Designing a minibinder for a Tsukamurella DUF7832 protein

The surface this binder covers on its target, a DUF7832 domain-containing protein from Tsukamurella, is built from helices and loops, including the very start of the chain. Many acidic side chains lie there among aromatic and other nonpolar ones. The binder has 63 residues and meets this surface with two helices and adjoining loops.

Target sequence: MTYDDAGWHSDTIAELGLPEEAAATHIGMFYAWARARGLASGTHLEHGVDGEVPDESLPLLDERTLTPGAYLDEYLDGQLDPSFFTAEGCAFVEAEYDAYLEAYERIPAVTSGENMYAAPDTWLLYNAVEPVLDELYAAWRDRR

Starting binder: VLEFLEGMSPESIERGYRRFLRALRYRSARRLSPAELFGAFLSVVARRYYERRARRRRRRRAR

The predicted pose of the binder on its target:
């Protein structure tokens, strides 16, 4: 079972009158952060499950050519799968993803919208998300 | 065992269901029973599984 999936949000997105890709924004922000902190595994990109995502897609994210939500949607099938993470990454996601969702909704750039899904999929938003996740990660490491 | 649930633990299903329910909190037009909500969740899980399977098959054929 994936940790999160854009499809779980689709009916809500449609009811709010938002485009389908709005479901992936908060998920992509988490993945991009985990990637930047060495918590994401590259193994799924080499071998995949019957539909490998090539390693060459990673520069699109690492070099900020695509936004985090767009990358997740296009190359990770709109999901946050356990296979995307190192052992430490999995432990952190399993412990703190719900805390991330609560913190994400309180970010001023997210709160200024009518709902969490209205937040734009931009690297500007990522820069606001990054310190929030850094704080959660540091606190989690101190408790374990 | 349903194909789209193979290899899934009860704990992982419950975790996904909780997050699915969290996504629905913005919807106020209708109240669903617990059974209807769980059925809706499983329907979404199945749809995503088969969509991914079909997309992977297309990519393999294109290679």
């Amino acid at each position: 079972m994936t940790y999160d999936d854009a499809g779980w949000h689709s009916d809500t997105i449609a009811e709010l009158g938002l485009p389908e890709e709005a479901a992936a924004t908060h998920i992509g922000m988490f993945y991009a952060w985990a990637r930047a902190r060495g918590l994401a595994s590259g193994t799924h990109l080499e071998h995949g499950v019957d539909g490998e995502v090539p390693d060459e897609s990673l520069p699109l994210l690492d070099e900020r050519t695509l936004t985090p939500g767009a990358y997740l949607d296009e190359y990770l099938d709109g999901q946050l799968d356990p296979s995307f993470f190192t052992a430490e990454g999995c432990a952190f996601v399993e412990a703190e993803y719900d805390a991330y969702l609560e913190a994400y909704e309180r970010i001023p750039a997210v709160t200024s919208g009518e709902n969490m899904y209205a937040a734009p999929d931009t690297w500007l938003l990522y820069n606001a998300v990054e310190p929030v996740l850094d704080e959660l990660y540091a606190a989690w490491r101190d408790r374990r | 065992v349903l194909e789209f649930l193979e290899g899934m633990s009860p704990e992982s299903i419950e975790r996904g269901y909780r997050r699915f329910l969290r996504a629905l909190r913005y919807r106020s037009a209708r109240r669903l029973s617990p059974a209807e909500l769980f059925g809706a969740f499983l329907s979404v899980v199945a749809r995503r599984y088969y969509e991914r399977r079909a997309r992977r098959r297309r990519r393999r054929r294109a290679r």

All structures and binding effects here come from computation rather than experiment. Each round changes the parent, meaning the best design so far, and is judged against it. Target residues are always marked as such; the rest belong to the binder.

Round 1. Problem: What do Met8→Leu, in a loop, and Arg56→Gly, in the second helix, do to the starting design? Solution: Predicted affinity falls, and the parent stays. Leucine rests against target Met1 as methionine does, and neither residue at position 56 holds a lasting contact. The contacts leave the loss unexplained, though flexible glycine may weaken the helix.

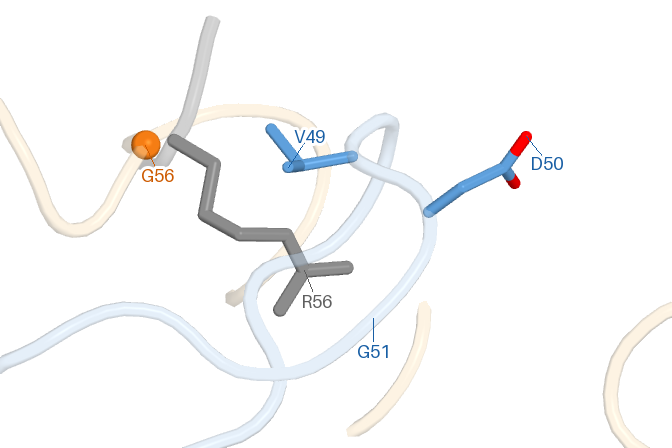
Arg56→Gly with target Val49, Asp50 and Gly51, showing the old side chain in gray, the new in orange and the target residues in blue. Only one of the repeated predictions is pictured each time, with dashes for its possible hydrogen bonds; the text goes by what most predictions agree on, which may be fewer bonds.

Round 2. Problem: How does Phe20→Tyr fare in the first helix? Solution: It ranks far worse and is dropped. Phe20 lies against target Trp8, while the variant cannot be placed reliably on the target. Tyrosine adds only a hydroxyl, so this spot may lack either room or a hydrogen-bond partner for it.

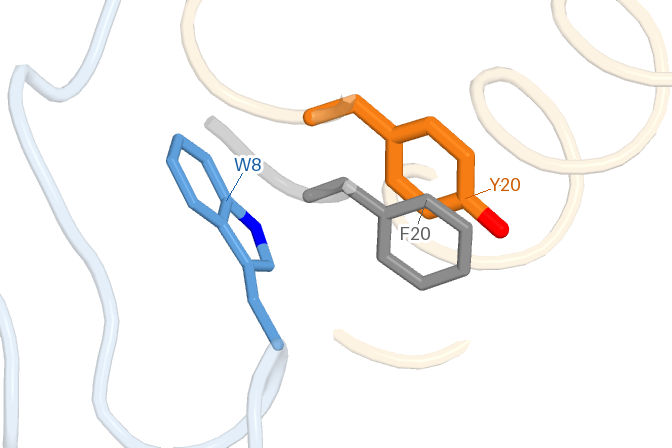
Phe20→Tyr beside target Trp8.

Round 3. Problem: What follows from Arg19→Val in the first helix? Solution: The modelled interaction gets stronger, making this the new parent. Arginine forms a salt bridge with target Asp98, hydrogen-bonds to the backbone of target Tyr3 and touches target Trp8 and Tyr97. Valine gives up the polar links, keeps both aromatic neighbours and adds target Leu101. Elsewhere, Arg15 reaches target Glu94 and Val45 reaches target Trp8, while Tyr26 leaves target Thr12. A compact nonpolar side chain seems to suit this hydrophobic patch better than a long charged one.

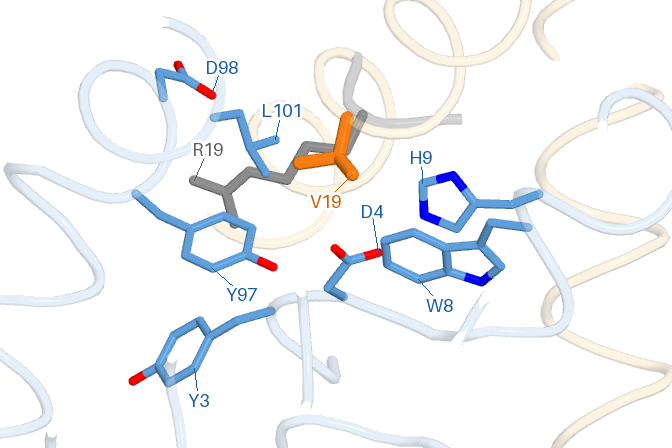
Arg19→Val among target Tyr3, Trp8, Tyr97, Asp98 and Leu101.

Round 4. Problem: What happens with Arg22→Phe and Tyr26→His, both in the first helix? Solution: The ranking hardly moves, and neither is kept. Phe22 trades a salt bridge to target Glu105 for packing against it, retains target Leu101 and adds target Met116. His26 loses target Leu16 and Asn115 but hydrogen-bonds to target Glu105. Arg25 and Arg59 gain salt bridges to target Glu102 and Glu46, respectively. Gains and losses may cancel.

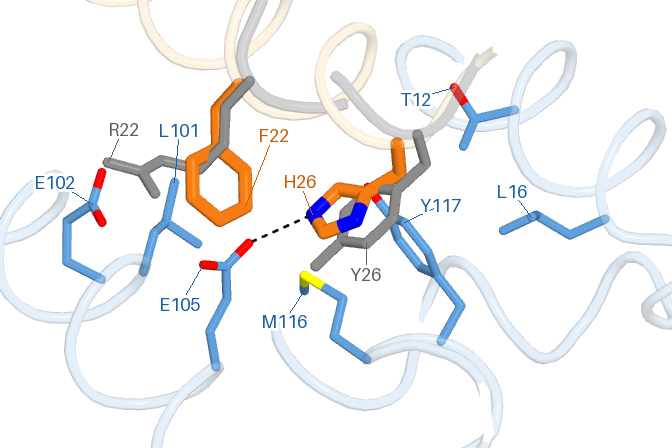
Arg22→Phe and Tyr26→His with target Leu16, Leu101, Glu105, Met116 and Tyr117.

Round 5. Problem: How does the design respond to Ala23→Arg and Phe41→Gln, one in each helix? Solution: It becomes a far poorer predicted binder, with no dependable placement, and the parent stands. Ala23 sits against target His9, its backbone hydrogen-bonded to target Thr12, and Phe41 covers target Met1 and Trp8. Arginine may crowd a close approach, or glutamine may spoil nonpolar packing.

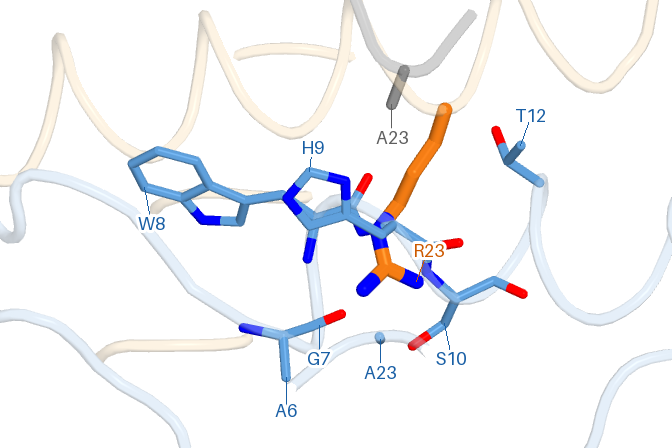
Ala23→Arg near target Trp8, His9 and Thr12, with the variant laid onto the parent's pose.

Round 6. Problem: What is the effect of Ser12→Phe in the first helix? Solution: The modelled interaction gets weaker, so serine stays. Phenylalanine keeps the contact with target Met1 and adds target Thr2, but distant Arg27 stops packing against target Asp11. The bulky ring may shift how the helix sits.

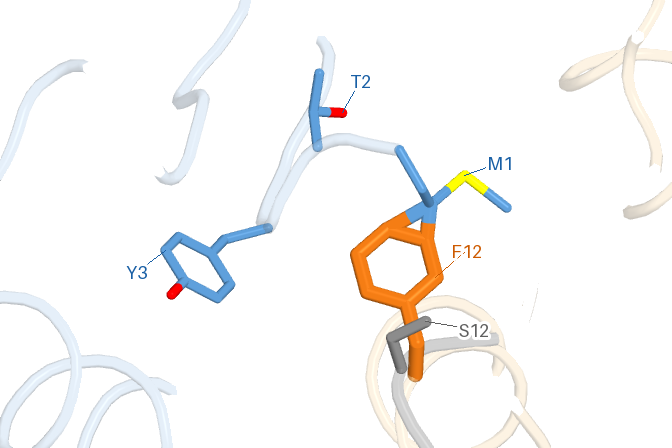
Ser12→Phe with target Met1, Thr2 and Tyr3.

Round 7. Problem: Where does Arg15→Gln, in the first helix, leave the design? Solution: Predicted affinity falls sharply, and the change is discarded. Arg15 leans on target Glu94, whereas the variant's position is uncertain. That contact hardly explains so large a loss, although positive charge near this acidic surface may matter.

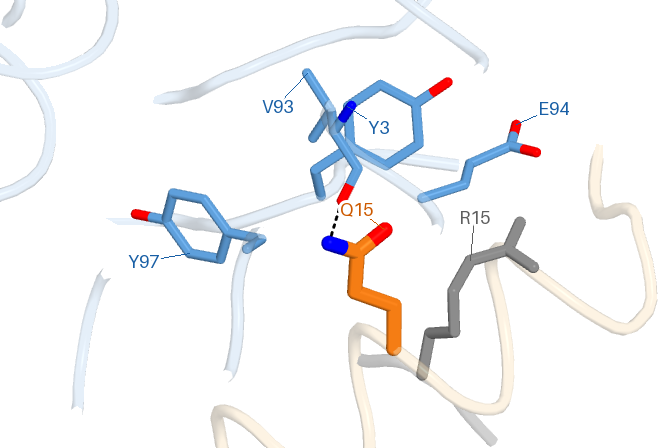
Arg15→Gln with target Tyr3, Val93, Glu94 and Tyr97.

Round 8. Problem: What comes of Arg22→Lys in the first helix and Arg48→Pro in the second? Solution: The pair ranks far worse and is set aside, yielding no trustworthy model of the complex. In the parent, Arg22 pairs with target Glu105, while Arg48 pairs with target Asp5, touches target Gly7 and hydrogen-bonds to the backbone of target Asp77. Lysine preserves charge, whereas proline removes it and disrupts helices. Proline is thus the likelier cause, though it is not tested alone.

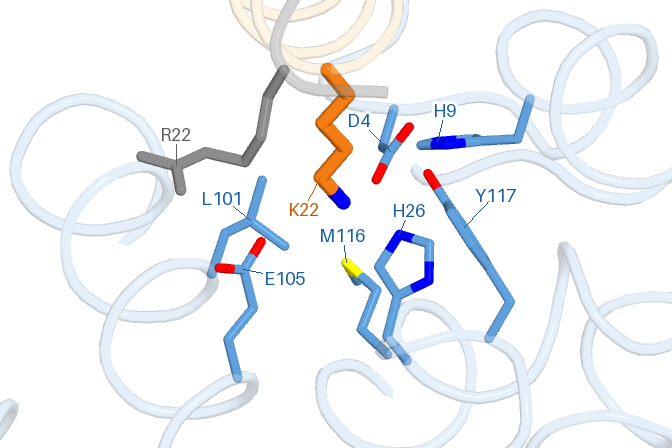
Arg22→Lys near target Leu101, Glu105 and Met116, with the variant laid onto the parent's pose.

Round 9. Problem: How do Met8→Glu in the loop and Ile13→Leu in the first helix perform? Solution: Predicted affinity is about level, so the parent remains. Both positions still touch target Met1, and Glu8 adds a hydrogen bond to its backbone. Ser12 loses that methionine while Val19 gains target Asp4, apparently an even exchange overall.

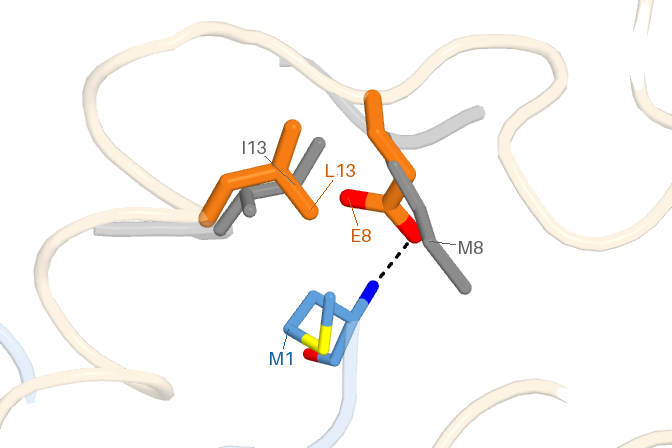
Met8→Glu and Ile13→Leu around target Met1.

Round 10. Problem: What do Ser12→Ala and Arg22→Phe do together in the first helix? Solution: The variant ranks about the same and is not adopted. Phe22 again replaces a salt bridge with packing across target Leu101, Glu105 and Met116, and Val19 gains target Asp4. Ala12 only grazes target Met1, where serine makes fuller contact, which could offset any benefit.

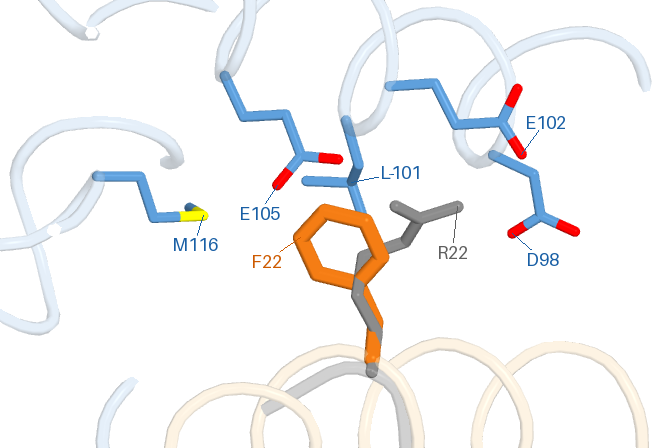
Arg22→Phe with target Leu101, Glu105 and Met116.

Round 11. Problem: What results from Arg22→Asn and Arg55→Ala, one in each helix? Solution: They are predicted to destabilize the complex greatly and are dropped. Asn22 loses the salt bridge to target Glu105 and scarcely reaches target Leu101 or Met116, while Ala55 loses the bridge to target Asp77. Phe20 also slips off target Trp8, and Arg27 stops packing against target Asp11. Both shorter side chains seem to surrender interactions without replacing them.

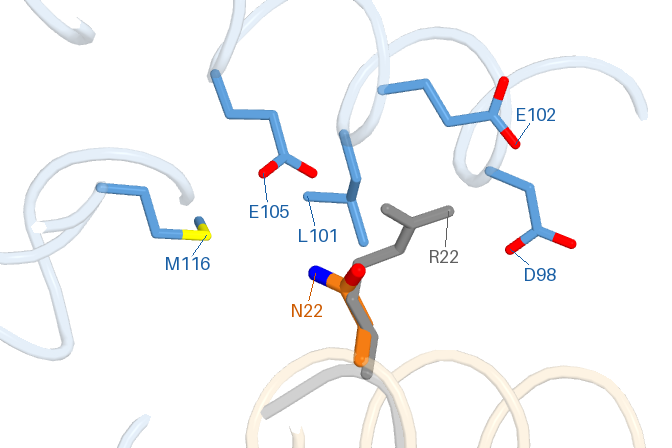
Arg22→Asn with target Leu101, Glu105 and Met116.

Round 12. Problem: How does Met8→Glu fare alongside Arg22→Phe? Solution: Predicted affinity rises, and both join Val19 in the new parent. Glu8 adds its hydrogen bond to the backbone of target Met1, and Phe22 spreads over target Leu101, Glu105 and Met116, a fitting surface for a flat ring. Val19 gains target Asp4 and Arg25 bridges to target Glu102, while Ser12 leaves target Met1. Each change has appeared in neutral pairs, so either they help jointly or their earlier partners mask a benefit.

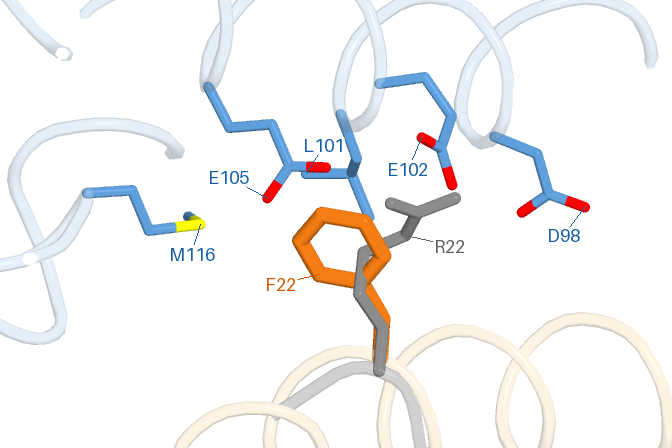
Arg22→Phe with target Leu101, Glu102, Glu105 and Met116.

Round 13. Problem: What about Arg27→Val, in the loop between the helices, with Arg52→Ala in the second helix? Solution: This is a poorer predicted binder, so both arginines stay. Val27 still touches target Thr12 and Glu15 but cannot form the salt bridges to target Asp11 and Glu15. Ala52 gives up target Asp5, Asp77 and Gln79, and Arg25 loses its bridge to target Glu102. Lost charge pairing probably contributes, though neither change is isolated.

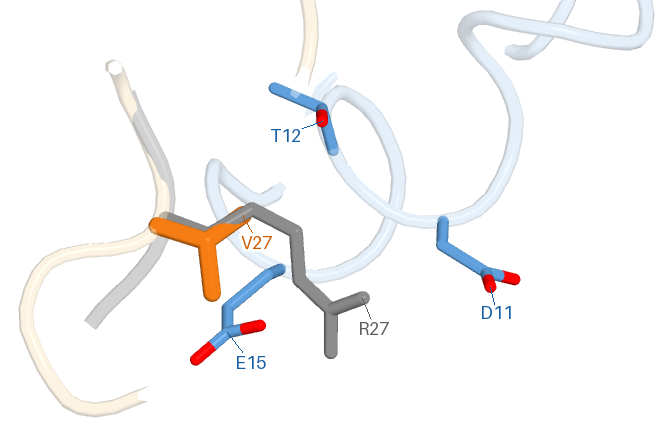
Arg27→Val with target Asp11, Thr12 and Glu15.

Round 14. Problem: What happens with Phe22→Tyr in the first helix and Arg27→Glu in the connecting loop? Solution: The modelled interaction is essentially unchanged, and the parent stays. Tyr22 leaves target Met116 but hydrogen-bonds to target Glu105 and the backbone of target Leu101. Glu27 hydrogen-bonds to target Thr12, yet puts negative charge beside target Asp11 and Glu15, where arginine makes salt bridges. Tyr26 gains contacts with target Thr12, Leu16 and Met116, while Arg25 loses target Glu102. New hydrogen bonds and packing may balance the repulsion.

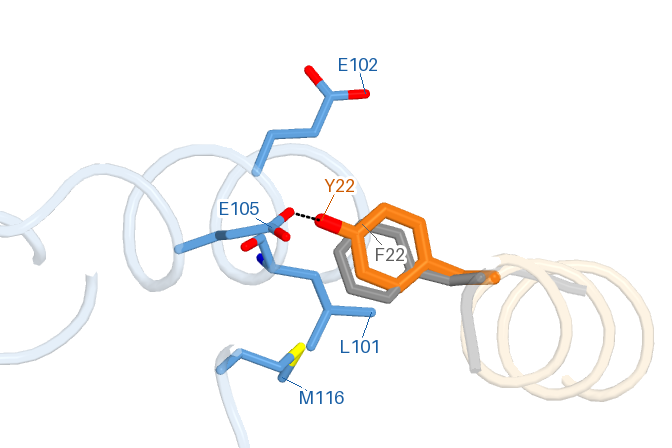
Phe22→Tyr with target Leu101, Glu102, Glu105 and Met116.

Round 15. Problem: How do Gly16→Asp and Phe20→Leu fare in the first helix? Solution: Predicted affinity falls steeply, and neither is retained. In the parent, Gly16 skims target Trp8 and Phe20 presses against it; the variant has no convincing bound arrangement. Aspartate may force bulk and charge against the tryptophan, or leucine may fit it less well than a ring does.

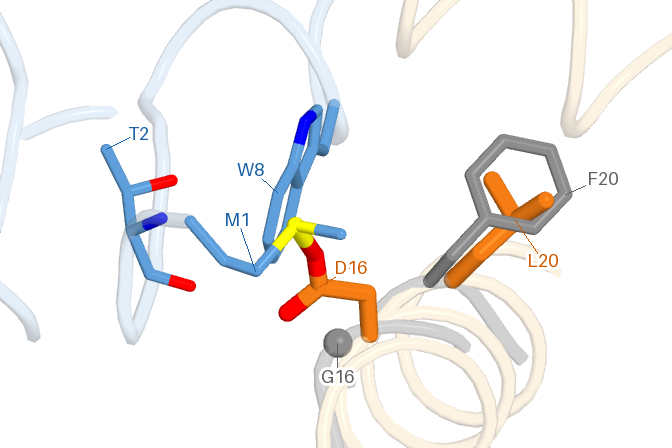
Gly16→Asp and Phe20→Leu with target Met1, Thr2 and Trp8.

Round 16. Problem: What comes of Leu24→Ala in the first helix and Ala29→Ser in the connecting loop? Solution: Together they are predicted to stabilize the complex, and both pass into the new parent. Position 24 only brushes target Thr12 before and after. Ala29 has no lasting contact, whereas Ser29 rests against target Glu15 and hydrogen-bonds to it through both backbone and hydroxyl. Those bonds plausibly explain the gain, though Ala24 may contribute.

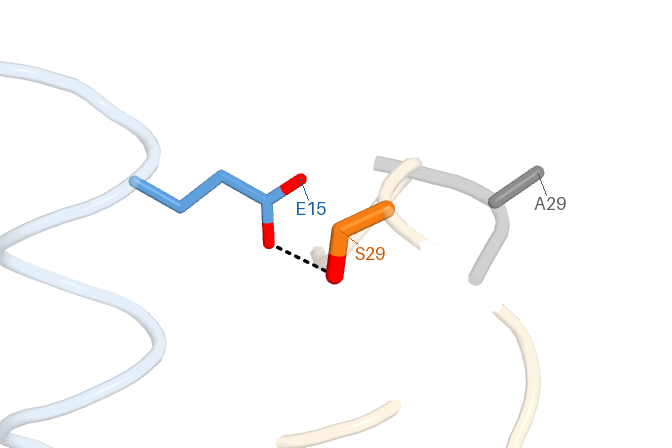
Ala29→Ser beside target Glu15, with the old binder laid onto the new pose.

Round 17. Problem: What is the effect of Phe41→Val and Arg48→His in the second helix? Solution: The modelled interaction gets much weaker, leaving the parent in place. The variant's binding geometry is unresolved. Valine may be too small to cover target Met1 and Trp8 as Phe41 does. Histidine, shorter and mostly neutral, is unlikely to reproduce Arg48's links to target Asp5 and Asp77.

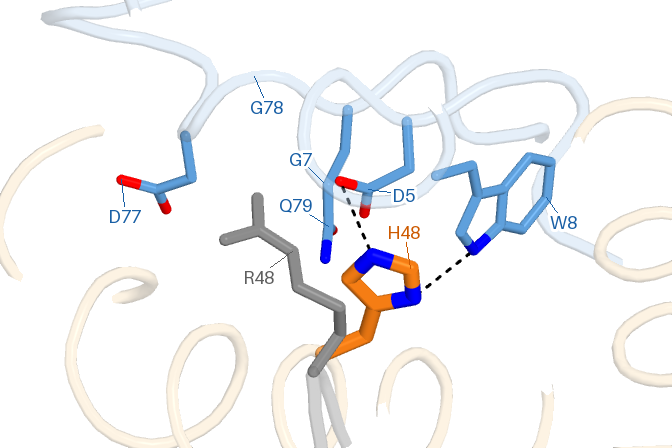
Arg48→His with target Asp5, Gly7, Trp8 and Asp77.

Round 18. Problem: Where do Ala24→Thr and Arg55→Phe, one in each helix, leave the design? Solution: It ranks worse, and both are dropped. Threonine, like alanine, makes little contact with target Thr12. Phe55 loses the salt bridge to target Asp77 without finding another steady partner, and Arg52 loses its salt bridge and hydrogen bond to that same residue. A looser hold on this aspartate is the likely cost.

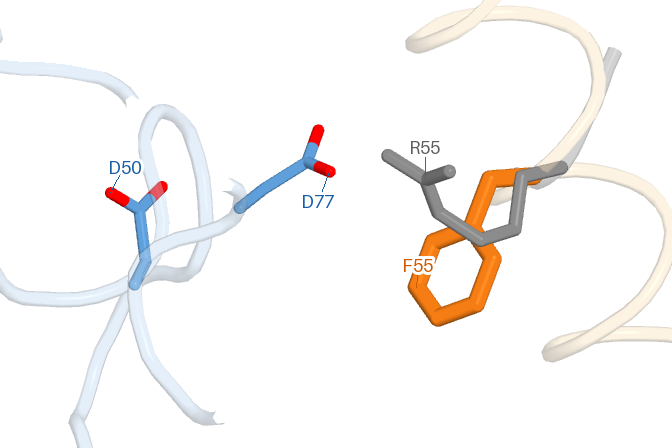
Arg55→Phe with target Asp50 and Asp77.

Round 19. Problem: What follows from Ser28→Asn in the connecting loop and Arg59→Tyr in the second helix? Solution: Predicted affinity holds about steady, and the parent is kept. Asn28 retains the backbone hydrogen bond to target Glu15 but loses the one from serine's side chain. Tyr59 swaps a glancing contact with target Asp50 for packing against target Gly48 and Val49. These effects may be small or may cancel.

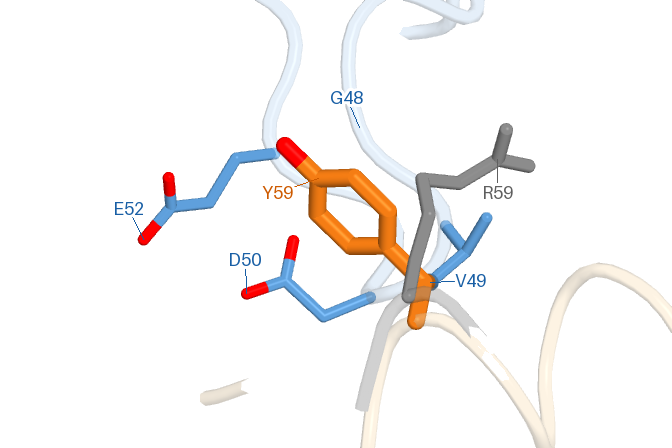
Arg59→Tyr with target Gly48, Val49, Asp50 and Glu52.

The best design overall comes from round 16. It carries Met8→Glu, Arg19→Val, Arg22→Phe, Leu24→Ala and Ala29→Ser, and it is a far better predicted binder than the starting design, with a confidently modelled interface.

Final binder: VLEFLEGESPESIERGYRVFLFAARYRSSRRLSPAELFGAFLSVVARRYYERRARRRRRRRAR

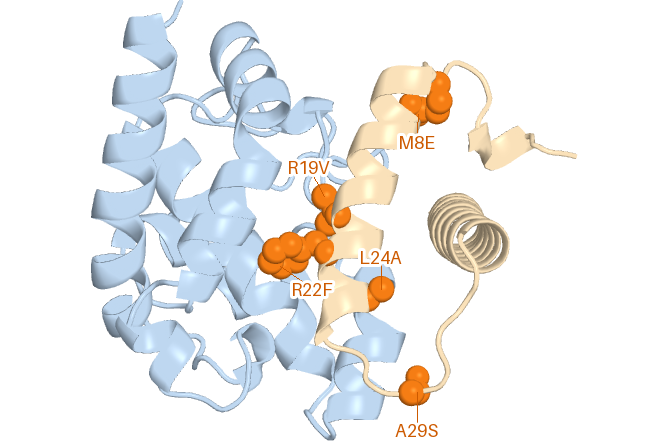
The whole final complex, with the target in pale blue, the binder in pale orange and side chains that differ from the start as orange spheres.

The predictions favor a nonpolar centre around target Trp8, supplied by Val19, Phe20, Phe41, Val44 and Val45, with Ile13 and Glu8 against target Met1. Compact valine at position 19 is the only improvement made by a lone change. An aromatic ring at position 22 suits the surface around target Leu101, though its benefit appears only alongside Glu8.

Around that centre, they favor positive charges and hydrogen-bond donors facing the target's acids. Arg15, Arg18 and Arg25 line up with target Glu94, Asp98 and Glu105, while Arg48, Arg52 and Arg55 hold the patch around target Asp5 and Asp77. Arg27, Ser28 and Ser29 engage target Glu15, although Glu27 is tolerated together with Tyr22.

The predictions argue against tyrosine at position 20, glutamine at 15 and a bulky ring at 12. Paired changes suggest, less certainly, avoiding large or charged residues at 16 and 23, smaller or polar replacements for Phe41, glycine or proline in the second helix, and removal of salt bridges without new packing or hydrogen bonds in return.